# Fitting a Nanobody to a Glutaredoxin

How does a protein grip a surface where greasy side chains sit among lysines, carboxylates and exposed backbone? It must cover the nonpolar patches while compensating each polar group that it takes away from water. That is our problem on the helices and loops of glutaredoxin-2, mitochondrial-like isoform X1, from Styela clava.

Here is the target: MDTVLMDSGLGFSIKMDKIEQFVNKEIKDNPVVVFSKSWCGYSGMAKTAFKDIGVKPKVIELDKIDDGAKIQQYLAKITGGNTVPRVFVHGKFIGGGSETRSMAKSGKLLELINKGA

And here is the starting nanobody: QVQLVESGGGLVQAGGSLRLACIASGRTSGIRVMAWFRQAPGKEREFVAAINLKKGTTYYGESVKGRFTISRDNAKNTVYLQMNRLKPEDTAVYFCAAFGFYDGDINPGYGENFWGQGTQVTVSS

The predicted pose of the binder on its target:
Amino acid sequence: MDTVLMDSGLGFSIKMDKIEQFVNKEIKDNPVVVFSKSWCGYSGMAKTAFKDIGVKPKVIELDKIDDGAKIQQYLAKITGGNTVPRVFVHGKFIGGGSETRSMAKSGKLLELINKGA
Amino acid sequence: QVQLVESGGGLVQAGGSLRLACIASGRTSGIRVMAWFRQAPGKEREFVAAINLKKGTTYYGESVKGRFTISRDNAKNTVYLQMNRLKPEDTAVYFCAAFGFYDGDINPGYGENFWGQGTQVTVSS
Repeated sequence: MDTVLMDSGLGFSIKMDKIEQFVNKEIKDNPVVVFSKSWCGYSGMAKTAFKDIGVKPKVIELDKIDDGAKIQQYLAKITGGNTVPRVFVHGKFIGGGSETRSMAKSGKLLELINKGA
Repeated sequence: QVQLVESGGGLVQAGGSLRLACIASGRTSGIRVMAWFRQAPGKEREFVAAINLKKGTTYYGESVKGRFTISRDNAKNTVYLQMNRLKPEDTAVYFCAAFGFYDGDINPGYGENFWGQGTQVTVSS
């Protein structure tokens, strides 16, 4: 029996170390990442904020992936909150939907995304 | 692919006004936002103003709010920065920037950003 499946008993589950690797790789490899749920109003607020400043984030919809709950659990560990969205710019957590919108309105979000450019 | 050319910089006394222009040329159809940033010697680049070209929504940095106005002429692919009540602290090189997402971009989170060469604004006391 392949030991890859023993944490879940299912072929779609991944171990917690693979959850951490997935999240950390997405944050590292993409200038802007939004961990989201497709039905969440605050997640929509973040997406709209980026659209309005001409930036298309990498969006990961936790409600549409099998390991979404485990990903959210890890995000809570590294950000201090278990809500969505969790928004990262250049590998750093910047907040949820309200914080993202505020930064967009003040121009700080454009500044942060383009720092060192 | 996109070129941005700034104009209208110069020397002005404190309290005076200047109007900057930025003309975009090339493949401009994907540009969603045009913006002004500024950089004084020895300081980090600072956001000044931006405008969403489709919605007309404007954004301003706190240090210029109420004094500067960004506007657009989409027919000329041009944005303007009207700078009123200028202060010595506004002295900087002003850069035009364009932000957008182009159809067919295989890395959507990495949309193209374009920058002009900058125009000097000097405000004497």

Every structure and effect we discuss is a model's prediction, and real binding may differ. Numbering runs sequentially along each chain, without an antibody convention. The nanobody's binding loops are CDR1, CDR2 and CDR3, and each variant is compared with the best so far, the working design.

## 1. R32M+N52L+Y59E+G100L

Arg32 in CDR1 and Asn52 in CDR2 hydrogen-bond to the target's backbone at Lys51 and Asp52, respectively. Tyr59 in CDR2 rests on target Ala104 and Lys105, while Gly100 in CDR3 grazes target Gly54.

The modelled interaction gets weaker, and we keep the starting design. No reliable pose emerges, but methionine and leucine cannot reproduce those hydrogen bonds, which may contribute.

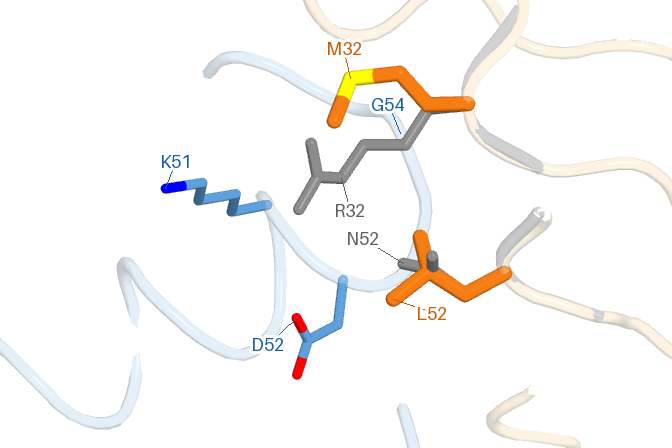
R32M and N52L are laid onto the earlier pose near target Lys51, Asp52 and Gly54, with old side chains gray, new ones orange and target residues blue. Each close-up shows one of several predicted models, with close polar atoms joined by dashes; the text goes by what most predictions agree on, which may be fewer bonds.

## 2. F101Y+P108V+Y110G+G111V

In CDR3, Phe101 lies against target Lys56, which Pro108 only brushes. Tyr110 meets target Pro31, and Gly111 has no steady partner.

This set is predicted to be beneficial and becomes the working design. Tyr101 spans target Gly54, Val55 and Lys56, Val111 covers target Val55, and Val108 makes only glancing contact. Gly110 forms a backbone-to-backbone hydrogen bond with target Lys56, which the backbone of binder Asp105 also engages. Removing the ring at binder position 110 may let the main chains approach, although no mutation is isolated.

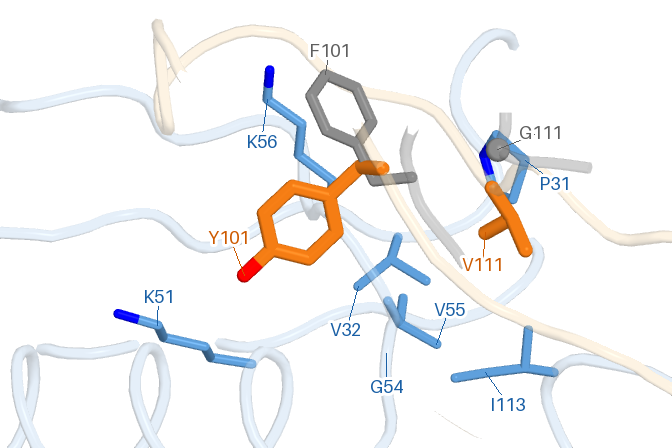
F101Y and G111V appear with target Gly54, Val55 and Lys56.

## 3. Y101I+Y102E

Binder Tyr101 covers the target loop from Gly54 to Lys56, and its neighbor Tyr102 skims that lysine.

The pair is expected to hurt, so we set it aside. The model cannot place this variant confidently. Perhaps branched isoleucine is a poor substitute for a broad ring lying along a loop.

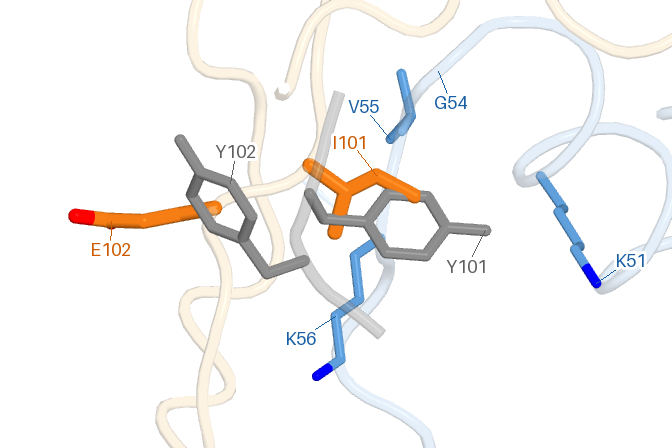
Y101I and Y102E are shown beside target Gly54, Val55 and Lys56.

## 4. R32F+D105L

Arg32 now leans on target Gly54, while Asp105 in CDR3 bonds through its backbone to target Lys56.

By the score, this variant is far inferior, and its pose is uncertain. Both mutations exchange a charge for a hydrophobic group, which may suit these lysine-rich surroundings badly.

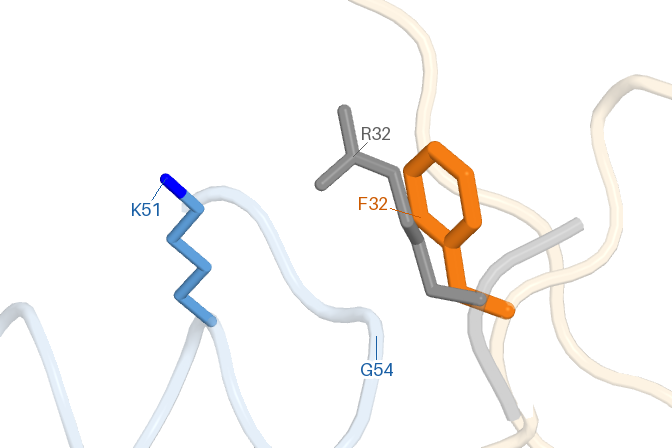
R32F is drawn with target Lys51 and Gly54.

## 5. Y59R+F99H

Tyr59 sits against target Ile53, Ala104 and Lys105. Phe99, at the start of CDR3, contacts target Gly54, Leu110 and Asn114.

The modelled interaction gets much weaker. We have no dependable structure, but more polar side chains plausibly make poorer partners for the target's isoleucine and leucine.

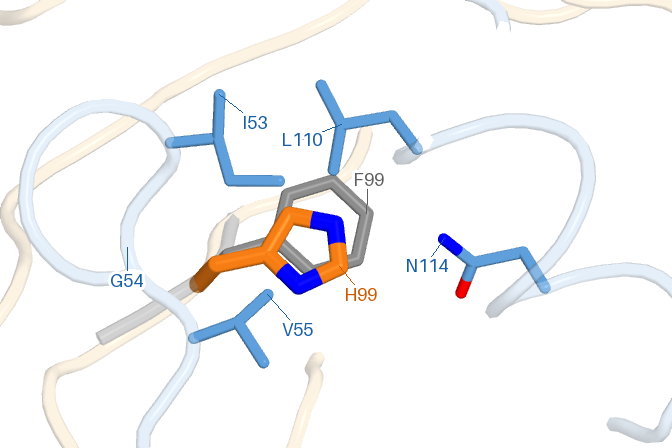
F99H is overlaid on the earlier pose near target Gly54, Leu110 and Asn114.

## 6. R32S+N52R+V108F+G109R

Arg32 touches target Gly54, and Asn52 bonds to the backbone of target Asp52. In CDR3, Val108 and Gly109 lightly contact the target around Lys56 to Lys58.

Together these mutations are predicted to be very harmful. Without a trustworthy pose, we can only suspect crowding by the larger side chains or loss of the asparagine's hydrogen bond.

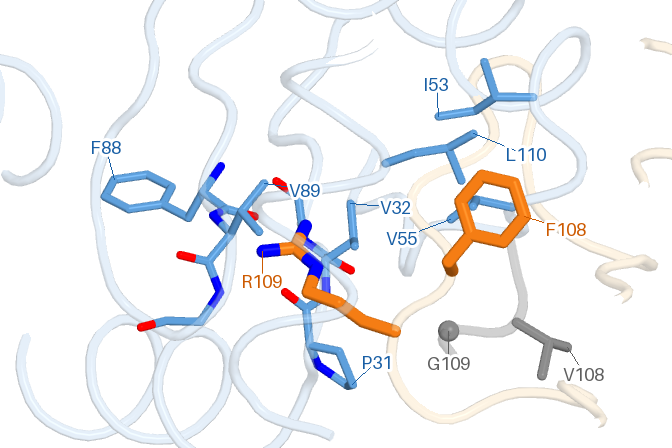
V108F and G109R are laid onto the earlier pose, with target Pro31, Val55 and Phe88.

## 7. R32K+F99I+G109P+N113F

Arg32 and Phe99 both meet target Gly54, and Phe99 also reaches target Leu110 and Asn114. Gly109 grazes the target around Pro57, while Asn113, late in CDR3, has no stable contact.

The modelled interaction gets much stronger, and we carry all four forward. Phe113 lies on target Leu110, Ile113 and Asn114, and Pro109 on target Pro57 and Lys58. Lys32 and Ile99 keep target Gly54, with Ile99 also retaining target Leu110. Elsewhere, binder Lys55 settles against target Asp52, and the backbones of binder Phe47 and Ile106 bond to target Glu111 and Lys56, respectively. The new ring probably buries a nonpolar patch while proline stiffens the loop, but credit belongs to the set.

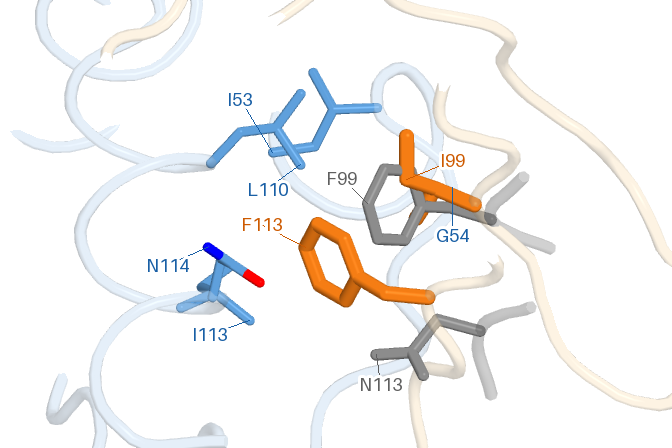
F99I and N113F appear with target Gly54, Leu110, Ile113 and Asn114.

## 8. K32R+K55N

Lys32 rests on target Gly54, and Lys55 in CDR2 forms a salt bridge with target Asp52.

This pair is predicted to be strongly deleterious. Arg32 still touches the glycine, but Asn55 has no steady contact, and binder Phe113 loses target Leu110. Since earlier working designs carry Arg32, the missing salt bridge is the likelier cause.

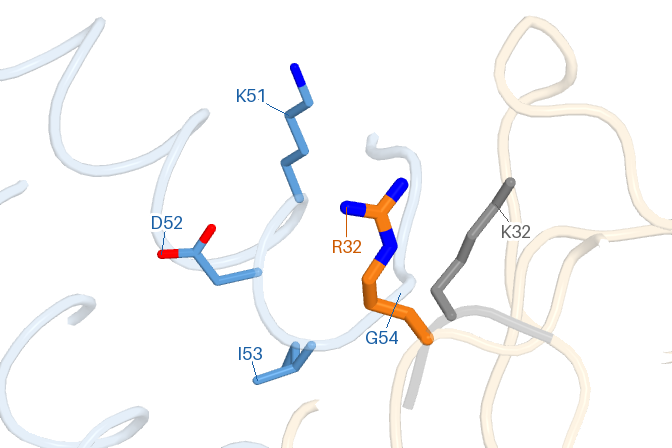
K32R is shown with target Lys51 through Gly54.

## 9. K32I+G100S+G110E+F113M

Lys32 and, marginally, Gly100 touch target Gly54. Gly110 pairs with the backbone of target Lys56, and Phe113 covers the helical patch around target Ile113.

The result is far inferior by the score, with no convincing pose. A side chain at binder position 110 could obstruct backbone pairing, and flexible methionine may cover the patch less well than a ring.

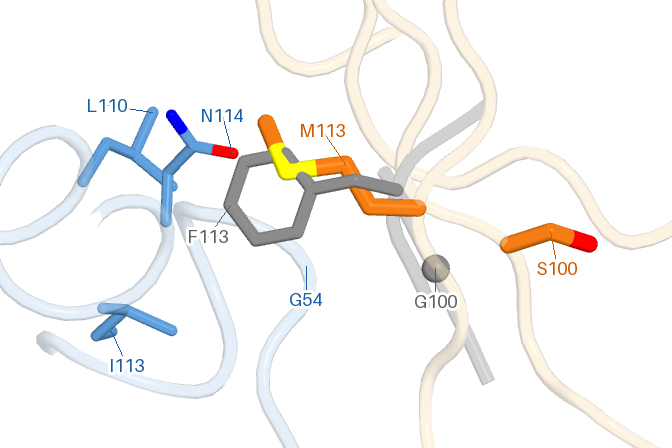
F113M and G100S are superimposed on the earlier pose near target Gly54, Leu110 and Ile113.

## 10. I106G+V108P+G110S+F113H

Ile106 and Gly110 bond through their backbones to target Lys56, which Val108 brushes. Phe113 sits on target Leu110, Ile113 and Asn114.

Here the modelled interaction gets weaker, and the nanobody docks differently. Gly106, Pro108 and Ser110 make no lasting contact, while His113 touches target Gly107 and hydrogen-bonds to target Glu111. That new bond apparently cannot repay the lost loop contacts and nonpolar packing.

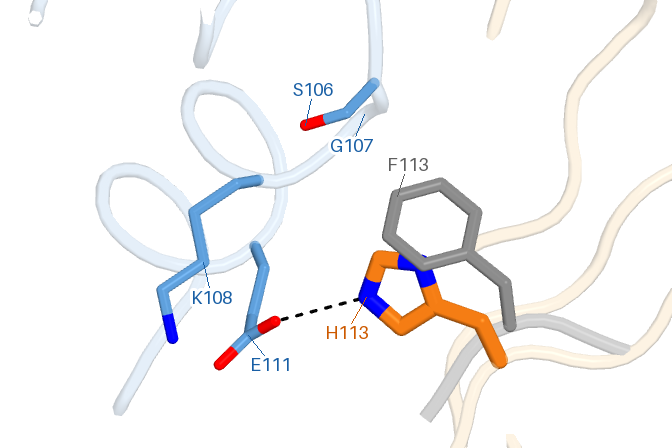
F113H is shown with the old binder laid onto the new pose, near target Gly107 and Glu111.

## 11. G100R+I106P

Gly100 just reaches target Gly54, and the backbone of Ile106 bonds to target Lys56.

These changes are expected to hurt badly, and the model finds no secure placement. Arginine may not fit where glycine sits, or proline may distort the loop; this variant cannot tell us which.

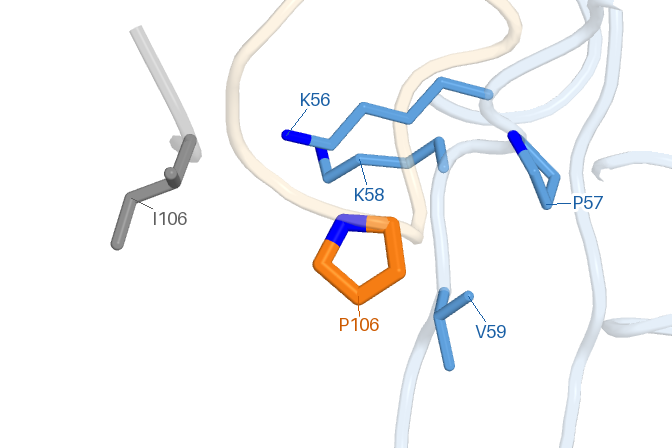
I106P is overlaid on the earlier pose beside target Lys56, Pro57 and Lys58.

## 12. A50W+I99L+G110W+F113Q

Ala50 in CDR2 grazes target Leu110, which Ile99 and Phe113 contact more fully. Gly110 pairs with the backbone of target Lys56.

The combination is predicted to be highly deleterious, and its geometry is unresolved. Tryptophans in place of tiny residues could crowd the interface, while glutamine gives up aromatic packing.

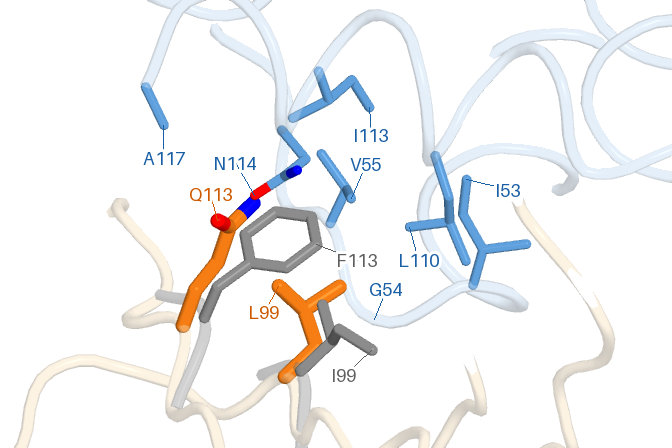
F113Q and I99L are laid onto the earlier pose near target Leu110, Ile113 and Asn114.

## 13. G104D+I106P

In CDR3, Gly104 has no regular partner, and Ile106 offers its backbone to target Lys56.

This variant is superior by the score and becomes the working design. Asp104 and Pro106 only skim that lysine, but the backbones of binder Asp103 and Val108 now hydrogen-bond to it. Loop reshaping, perhaps aided by the added negative charge, is a plausible explanation. With proline tolerated here, suspicion in variant 11 shifts toward G100R.

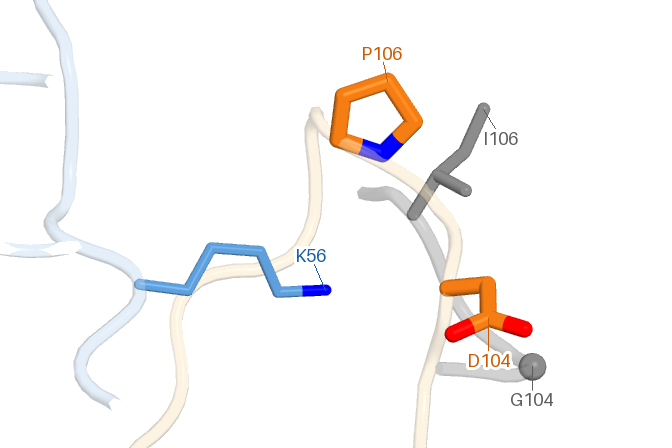
I106P and G104D are drawn with target Lys56.

## 14. V33F+F113N

Val33 in CDR1 contacts target Ile53, while Phe113 covers target Leu110, Ile113 and Asn114.

The modelled interaction becomes far weaker, leaving no reliable pose. Asparagine probably sacrifices nonpolar coverage, though added bulk at binder position 33 could also matter.

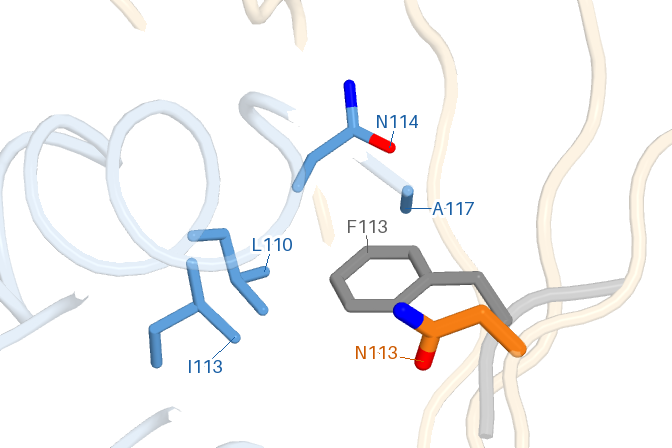
F113N is superimposed on the earlier pose beside target Leu110, Ile113 and Asn114.

## 15. Y59G+I99L+Y101G+V108P

Tyr59 meets target Ile53, Ala104 and Lys105, and Ile99 meets target Gly54 and Leu110. Tyr101 lies along the target loop bearing Lys56, to which the backbone of Val108 bonds.

This set is predicted to be very harmful and is dropped. Its contacts cannot be assigned confidently, but replacing both tyrosines with glycine likely removes substantial packing surface.

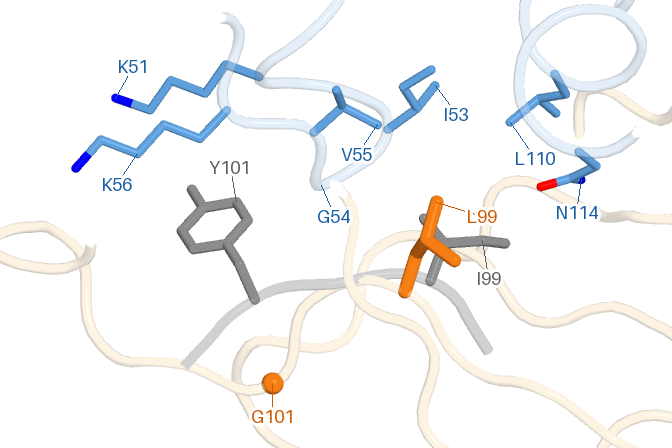
I99L and Y101G appear with target Gly54, Val55, Lys56 and Leu110.

## What this target wants

The best design is variant 13, which includes the mutations of variants 2 and 7. It is far superior to the start by the score, and its interface is confidently predicted.

Its sequence is: QVQLVESGGGLVQAGGSLRLACIASGRTSGIKVMAWFRQAPGKEREFVAAINLKKGTTYYGESVKGRFTISRDNAKNTVYLQMNRLKPEDTAVYFCAAIGYYDDDPNVPGVEFFWGQGTQVTVSS

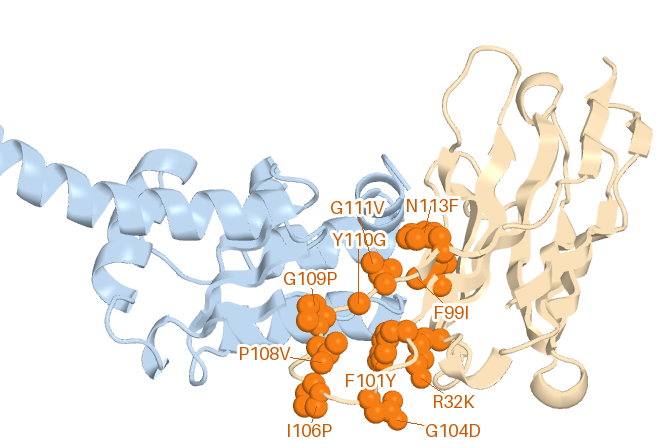
The whole final complex shows the target in pale blue and the binder in pale orange, with side chains that differ from the start as orange spheres.

The predictions favor a CDR3 that surrounds target Lys56 with backbone hydrogen bonds, here from Asp103, Asp105, Val108 and Gly110, with Pro106 and Pro109 possibly setting the shape. They also favor nonpolar coverage: aromatic Tyr101 along the target loop, aromatic Phe113 on the helix, and compact Ile99 and Val111 touching both.

Around this core, the modelled binder keeps Val33 and Tyr59 on target Ile53, Lys32 on target Gly54, and framework Phe47 against target Leu110 and Glu111. Target Asp52 takes a hydrogen bond to its backbone from binder Asn52 and a salt bridge from binder Lys55.

Because the mutations come in groups, preferences at single positions remain inferences. With that caution, the predictions argue against enlarging binder Gly100 or Gly110, removing the charge of binder Lys55, or trading the rings of binder Tyr59, Tyr101 and Phe113 for smaller or more polar side chains.